Design review of a minibinder against bacterial UPF0235 protein A2Y70_05550

Target sequence: MATLLTVKVQPRAKAPGVEKLGPGVFRVRVVAAPEKGRANREVAERLAEYLDVPPSRLTLVRGAASSHKKFRLEP

Starting binder, 87 residues: LDERFKRAVLRIFREIAREELRRRREEGEGELSEEELEEFFDRVDDLAHDEFARERGLSEEEERKYIEAFAMTIIELSPEEQLRLVQ

Computed backbone of the complex, before any changes:
Amino acid sequence: MATLLTVKVQPRAKAPGVEKLGPGVFRVRVVAAPEKGRANREVAERLAEYLDVPPSRLTLVRGAASSHKKFRLEP
Amino acid sequence: LDERFKRAVLRIFREIAREELRRRREEGEGELSEEELEEFFDRVDDLAHDEFARERGLSEEEERKYIEAFAMTIIELSPEEQLRLVQ
């Protein structure tokens, strides 16, 4: 069963990282500017590292153009 | 998380979305496709967060509460469900 994760993205961070805000809810600070693709890719990479899973298990399912994103964590 | 807080989050979301839909109608813009609806609510998500912050002057703690409330309510809805909520 896939798990849904909610992420609030903060771009251009000097101190990037992942903070768990609640069950399945995270704040992800990224170095990348908010331009499409770069920030989304960095968010997925950092979240995957935090969760100790391969990045391929994370799929962005909502919020490509929003700082509020939903990812699906594949089994 | 306080039910009143979640209601406030939903109220602002609805208000912003309704205002944006009204603006589209006034400008003669057509009906939103499913893909366009998803992008539309992406914009509303950020606008509503900004408006909520402006109204309440969000502290770090209150911003965390906002993100959690949003995650438990609005983001769970499909774009179609969000449209029904707003209308």

The site on A2Y70_05550 comprised several strands and the loop from G63 to S67. Binder helix 2 presented acidic side chains to that loop and to target R62. Helix 3 lay across target T6, K8, L21, V25 and H68, with salt bridges to target E19 and R27. All structures were computer models, and effects on binding were predicted from them rather than measured. Each variant was built from and compared with the reference, the best design at that point.

E60S, in binder helix 3, was predicted to impair binding. The glutamate had formed a salt bridge with target R27, whereas the serine hydrogen-bonded to target E19. A short, neutral side chain was probably a poor substitute for the charge pair, although contacts also shifted elsewhere.

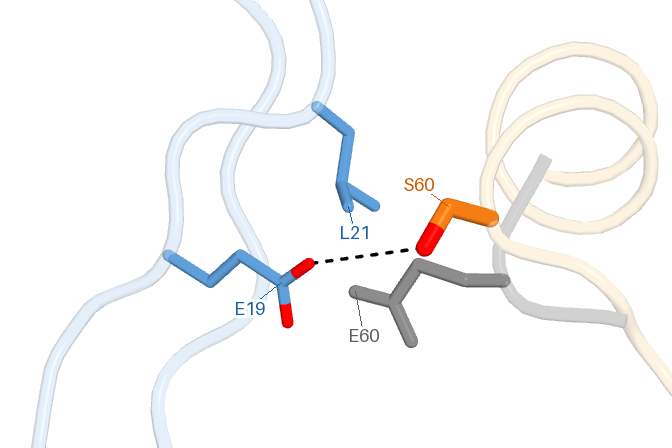
E60S beside target E19 and L21, with the old side chain gray, the new one orange and target residues blue. These views use one predicted model apiece and draw its polar contacts as dashes; a bond that most other predictions lack is treated as absent in the text.

The variant with I75D and L77I ranked far worse. Binder I75, at the end of helix 3, had rested against target T6, R62, K69 and K70, while L77 in the following loop made a backbone hydrogen bond to target R62. The variant could not be placed reliably. Burying a charge at position 75 may have been costly, but neither edit was tested alone.

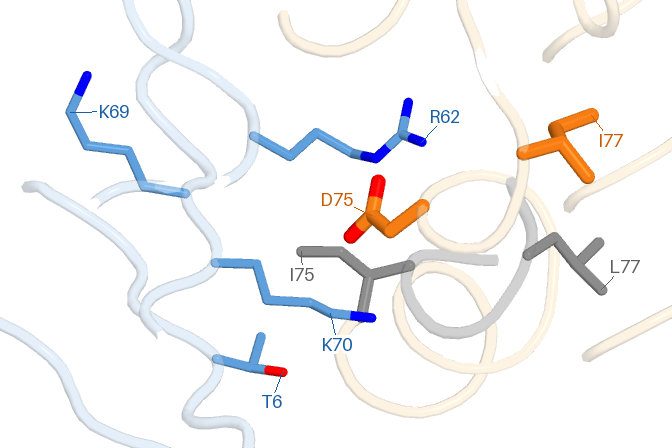
I75D and L77I with target T6, R62, K69 and K70.

With L77F, predicted binding was much weaker, and the model gave no dependable binding mode. Phenylalanine could in principle keep leucine's backbone hydrogen bond to target R62, so that contact did not explain the result.

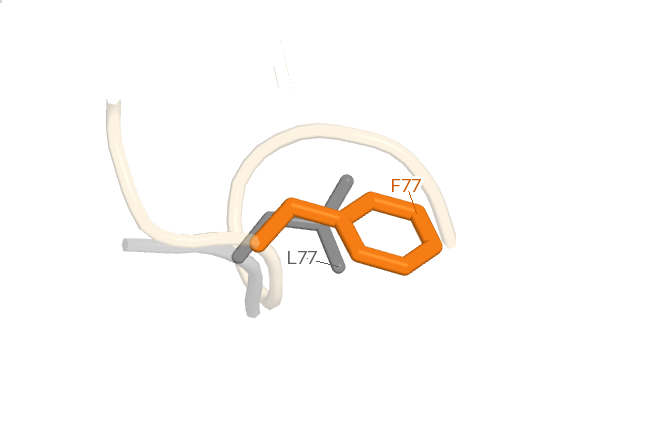
L77F, with no target residue near enough to be drawn.

D46E and Q82V together ranked worse. Binder D46 in helix 2 had hydrogen-bonded to target S66 and S67, and Q82 in helix 4 to target R62. The variant's placement was uncertain. Glutamate may have been too long for the serine loop, and a valine side chain cannot form hydrogen bonds, so either edit could have contributed.

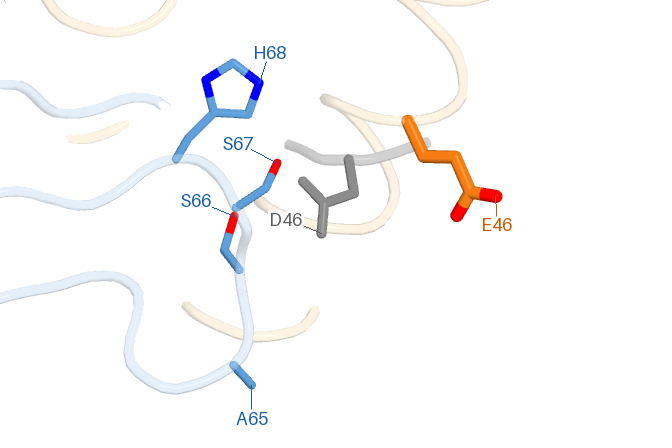
D46E with target A65, S66, S67 and H68.

D42Q, in helix 2, was predicted to be strongly deleterious. The aspartate had nestled against target G63, A65 and S66 and hydrogen-bonded to the A65 backbone. No convincing complex emerged with glutamine, suggesting that a short, charged side chain better suited this loop beside target R62.

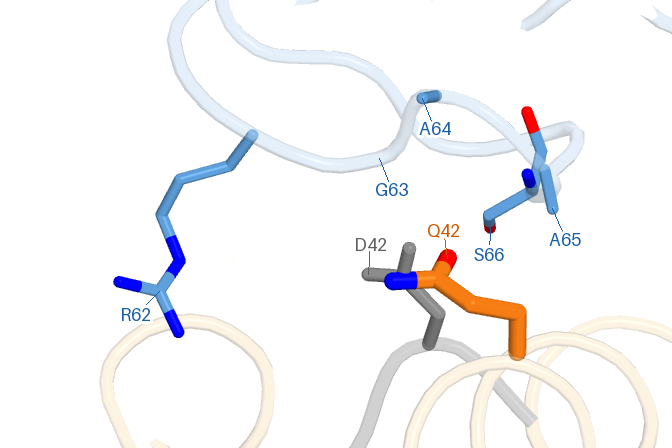
D42Q with the target stretch from R62 to S66.

Introducing E63Y in helix 3 made predicted binding far weaker. The glutamate had only grazed target R27, and the tyrosine variant had no reliable placement. So slight a contact explained little, though losing a negative charge near the arginine may have mattered.

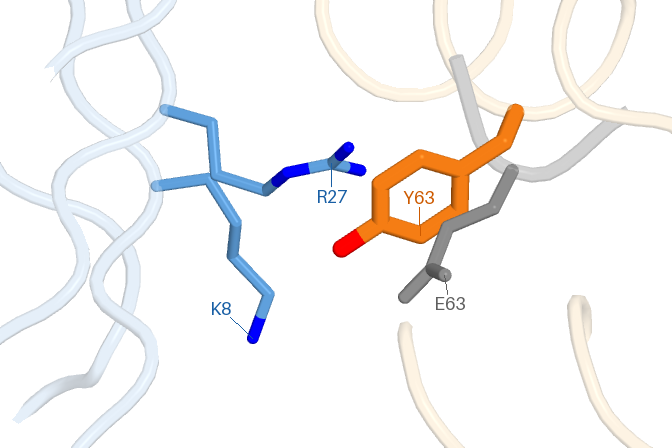
E63Y with target K8 and R27.

E76N was predicted to improve binding and entered the reference. At the end of binder helix 3, glutamate had scarcely reached target K70, but asparagine formed a hydrogen bond with it. A well-placed neutral residue apparently offered more than a loosely held opposite charge.

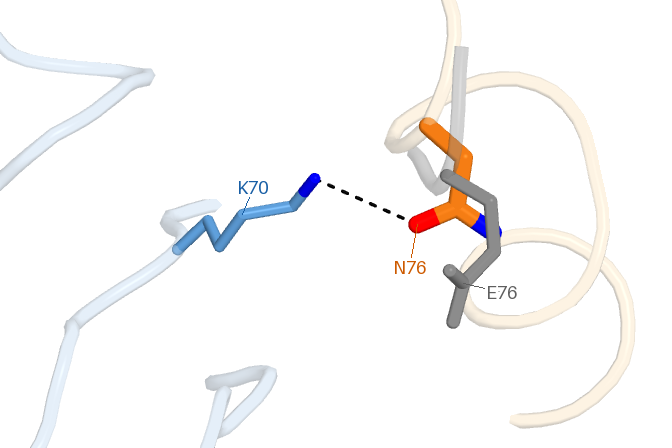
E76N with target K70.

The A71H variant was expected to be a stronger binder, and the edit was carried forward with E76N. Alanine in helix 3 had touched target T6 and V25. Histidine kept those contacts, extended to target V7 and K8, and hydrogen-bonded to target T6 and H68. Its ring plausibly filled spare room while satisfying polar neighbors. Elsewhere, binder D42 traded hydrogen bonds to the target loop for a salt bridge with target R62, and binder E63 paired with target R27.

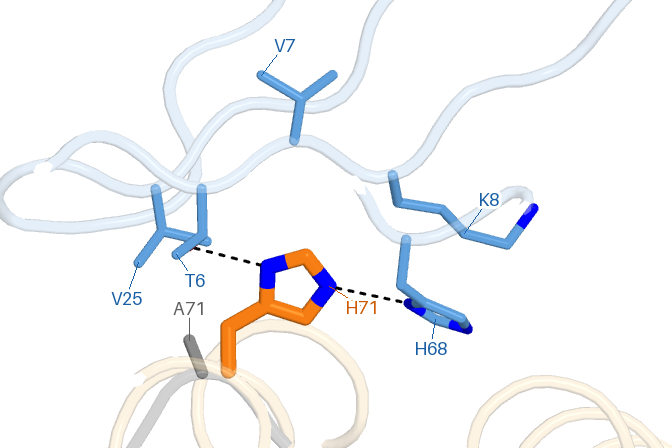
A71H with target T6, V7, K8, V25 and H68.

Swapping adjacent charges in helix 3 through E63R and R64E was predicted to impair binding severely. Position 63 lost its salt bridge to target R27 and found no stable partner. The new E64 paired with R27 instead, but sat near target E19, which R64 had attracted. Repulsion there and the net loss of a salt bridge were likely costs.

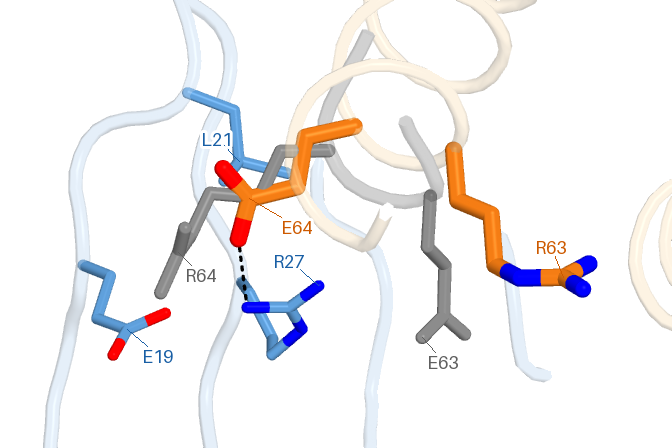
E63R and R64E with target E19, L21 and R27.

H71I ranked far below the reference. Like the earlier alanine, isoleucine touched only target T6 and V25, giving up histidine's two hydrogen bonds and its reach to target V7 and K8. Taken together, the three residues suggested that hydrophobic bulk could not replace the polar ring.

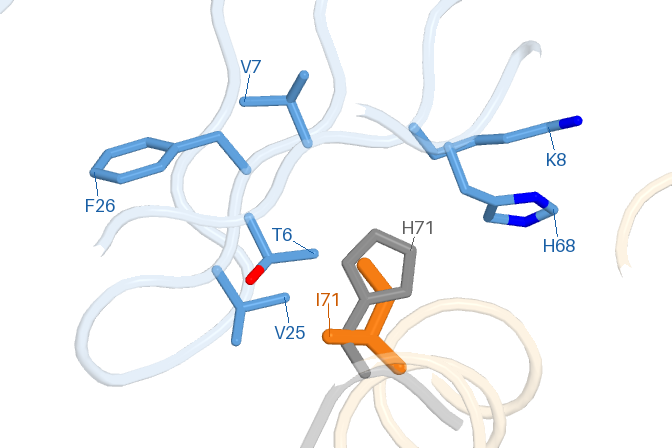
H71I with target T6, V7, K8, V25, F26 and H68.

E68V, in binder helix 3, was predicted to be neutral and was not kept. Glutamate had lain against target L21 and G22, and valine retained the L21 contact. The charge at this position seemed to contribute little.

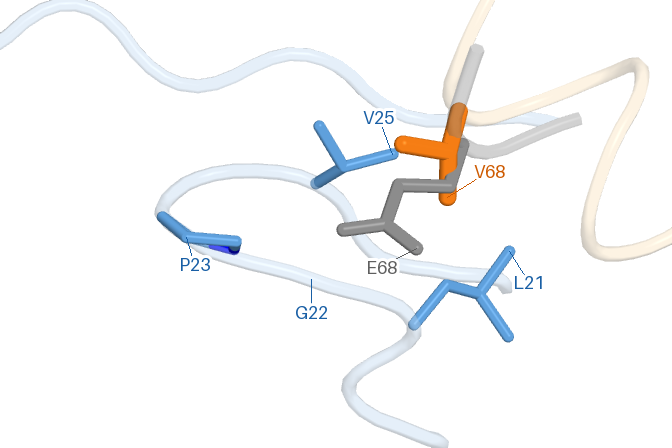
E68V with target L21, G22, P23 and V25.

Combining F70S with L77W gave a design expected to be a much weaker binder. Binder F70 in helix 3 had leaned on target H68, and L77 had made backbone hydrogen bonds to target R62 and K70. The new complex was too uncertain to interpret. Serine removed an aromatic surface, while tryptophan put a large ring where phenylalanine had already fared poorly, so either could have been responsible.

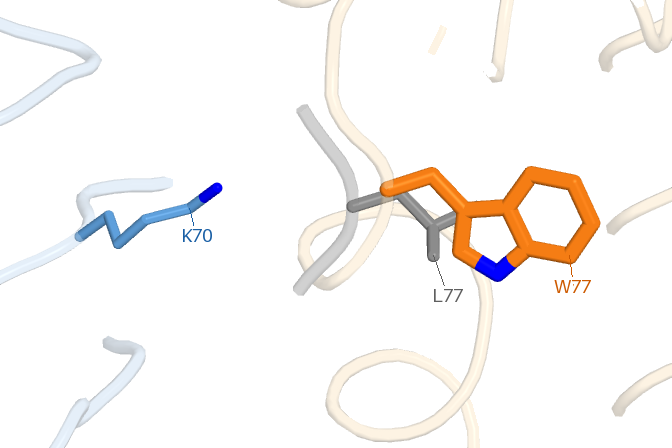
L77W with target K70.

I12G and I16V together ranked better, and both joined the reference. These helix 1 positions had no lasting contact with the target before or after. At the interface, binder D45 and H49 gained contacts with target H68, while D46 lost its hold on target S66 and E63 its salt bridge to target R27. The smaller residues may have altered how the helices settled, but the contacts gave no clear explanation.

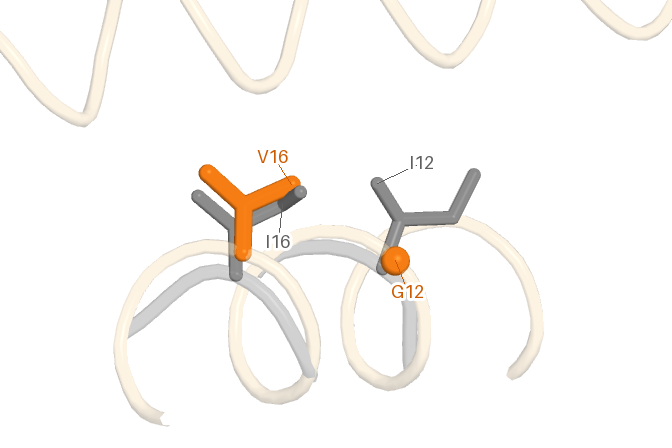
I12G and I16V, with no target residue near enough to be drawn.

Predicted binding was far weaker with E63L. Both glutamate and leucine merely brushed target R27, although binder D45 and H49 lost their newly gained contacts with target H68. As with E63Y, removing the acid may have cost a longer-range attraction to the arginine.

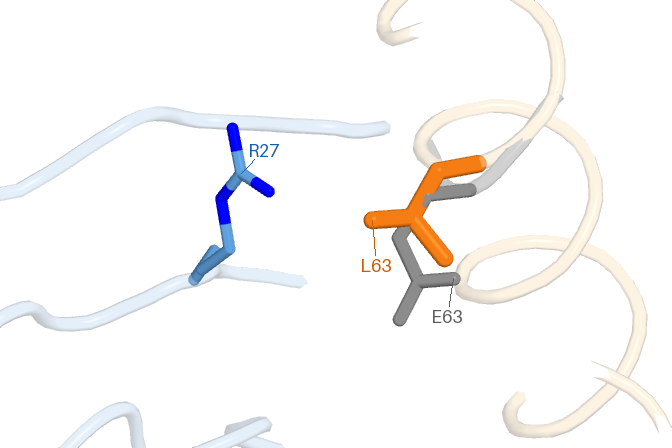
E63L with target R27.

N76E, which restored the starting residue, was predicted to be highly deleterious. The position's backbone hydrogen bond moved from target K70 to target R62, and farther along helix 3, binder E60 lost its salt bridges to target R27 and R29. This agreed with the E76N result and suggested that asparagine helped seat the helix as a whole.

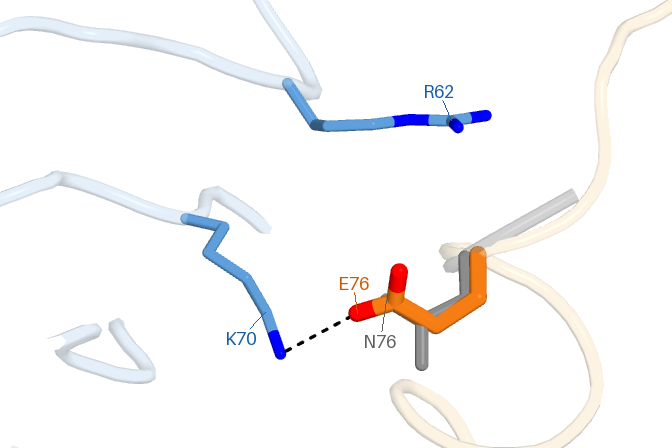
N76E with target R62 and K70.

The helix 2 edits E38W and D46Q jointly ranked much worse. Binder E38 had lain against target R62, and D46 had hydrogen-bonded to the side chain and backbone of target S67. No trustworthy arrangement was found for the variant. Both variants that lengthened residue 46 had lost ground, consistent with a close fit at the loop, but each carried a second edit.

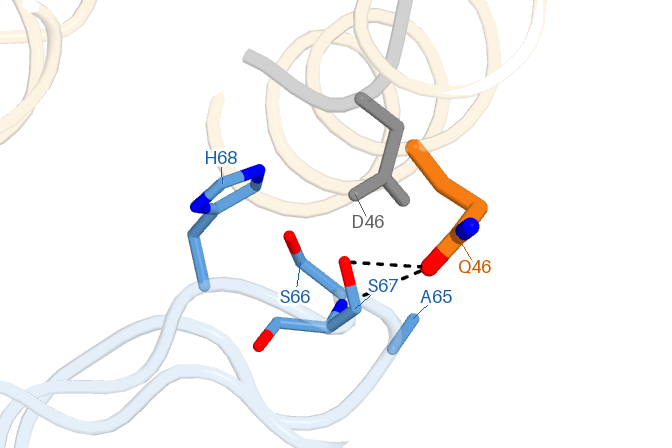
D46Q with target A65, S66, S67 and H68.

D45E with P79D was predicted to weaken binding. In helix 2, D45 had formed a salt bridge with target R62 and touched target H68, whereas the longer glutamate only skimmed target S66 and H68. In helix 4, D79 replaced proline's packing against R62 with a salt bridge, but binder L77 and Q82 lost their hydrogen bonds to that arginine. The new charge pair apparently did not make up for the losses.

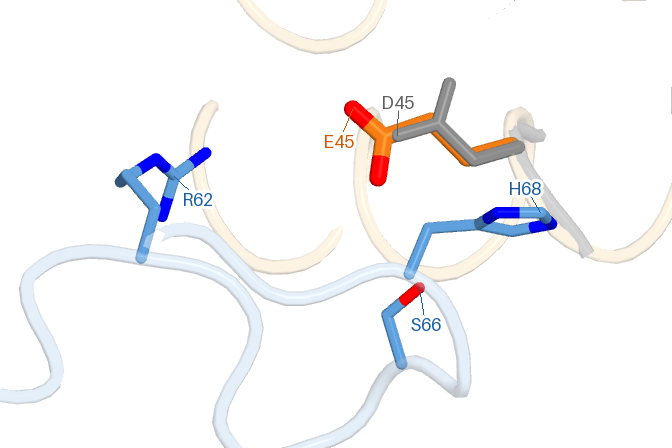
D45E with target R62, S66 and H68.

The best design carried I12G, I16V, A71H and E76N. It ranked far better than the start, and its interface was modelled with confidence.

Final binder: LDERFKRAVLRGFREVAREELRRRREEGEGELSEEELEEFFDRVDDLAHDEFARERGLSEEEERKYIEAFHMTIINLSPEEQLRLVQ

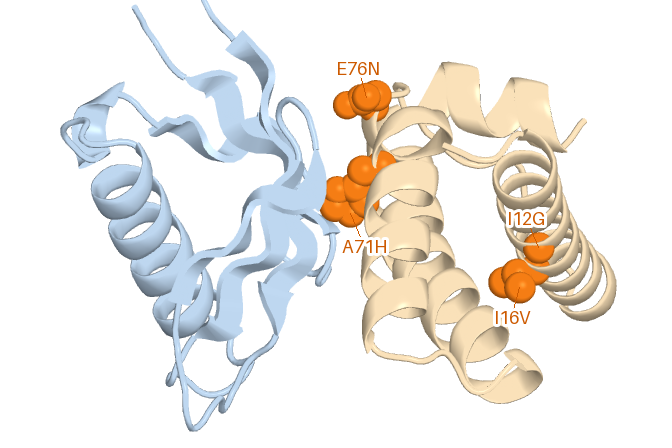
The final complex, with the target pale blue, the binder pale orange and side chains that differ from the start as orange spheres.

Across this target's strands, the predictions favored a helix that combined packing with well-placed polar groups. The clearest preferences were histidine at binder position 71, hydrogen-bonding to target T6 and H68, and asparagine at 76, beside target K70. Binder I67, F70 and I75 supplied hydrophobic contacts, and H49 met target K8 and H68, although none was edited alone. Acids at binder positions 60 and 63 suited the region around target R27, while binder R64 complemented target E19.

Around target R62 and the neighboring loop, the predictions favored short acids at binder positions 42, 45 and 46, with the evidence isolated only for 42. Binder E38, L77, P79 and Q82 completed the contacts with that arginine. Smaller residues at 12 and 16 were favored as a pair, and position 68 tolerated valine. The models argued against removing or reversing the charges facing target R27 and E19, putting an aliphatic residue at 71 or an aromatic one at 77, and lengthening the aspartates on the binding face of helix 2.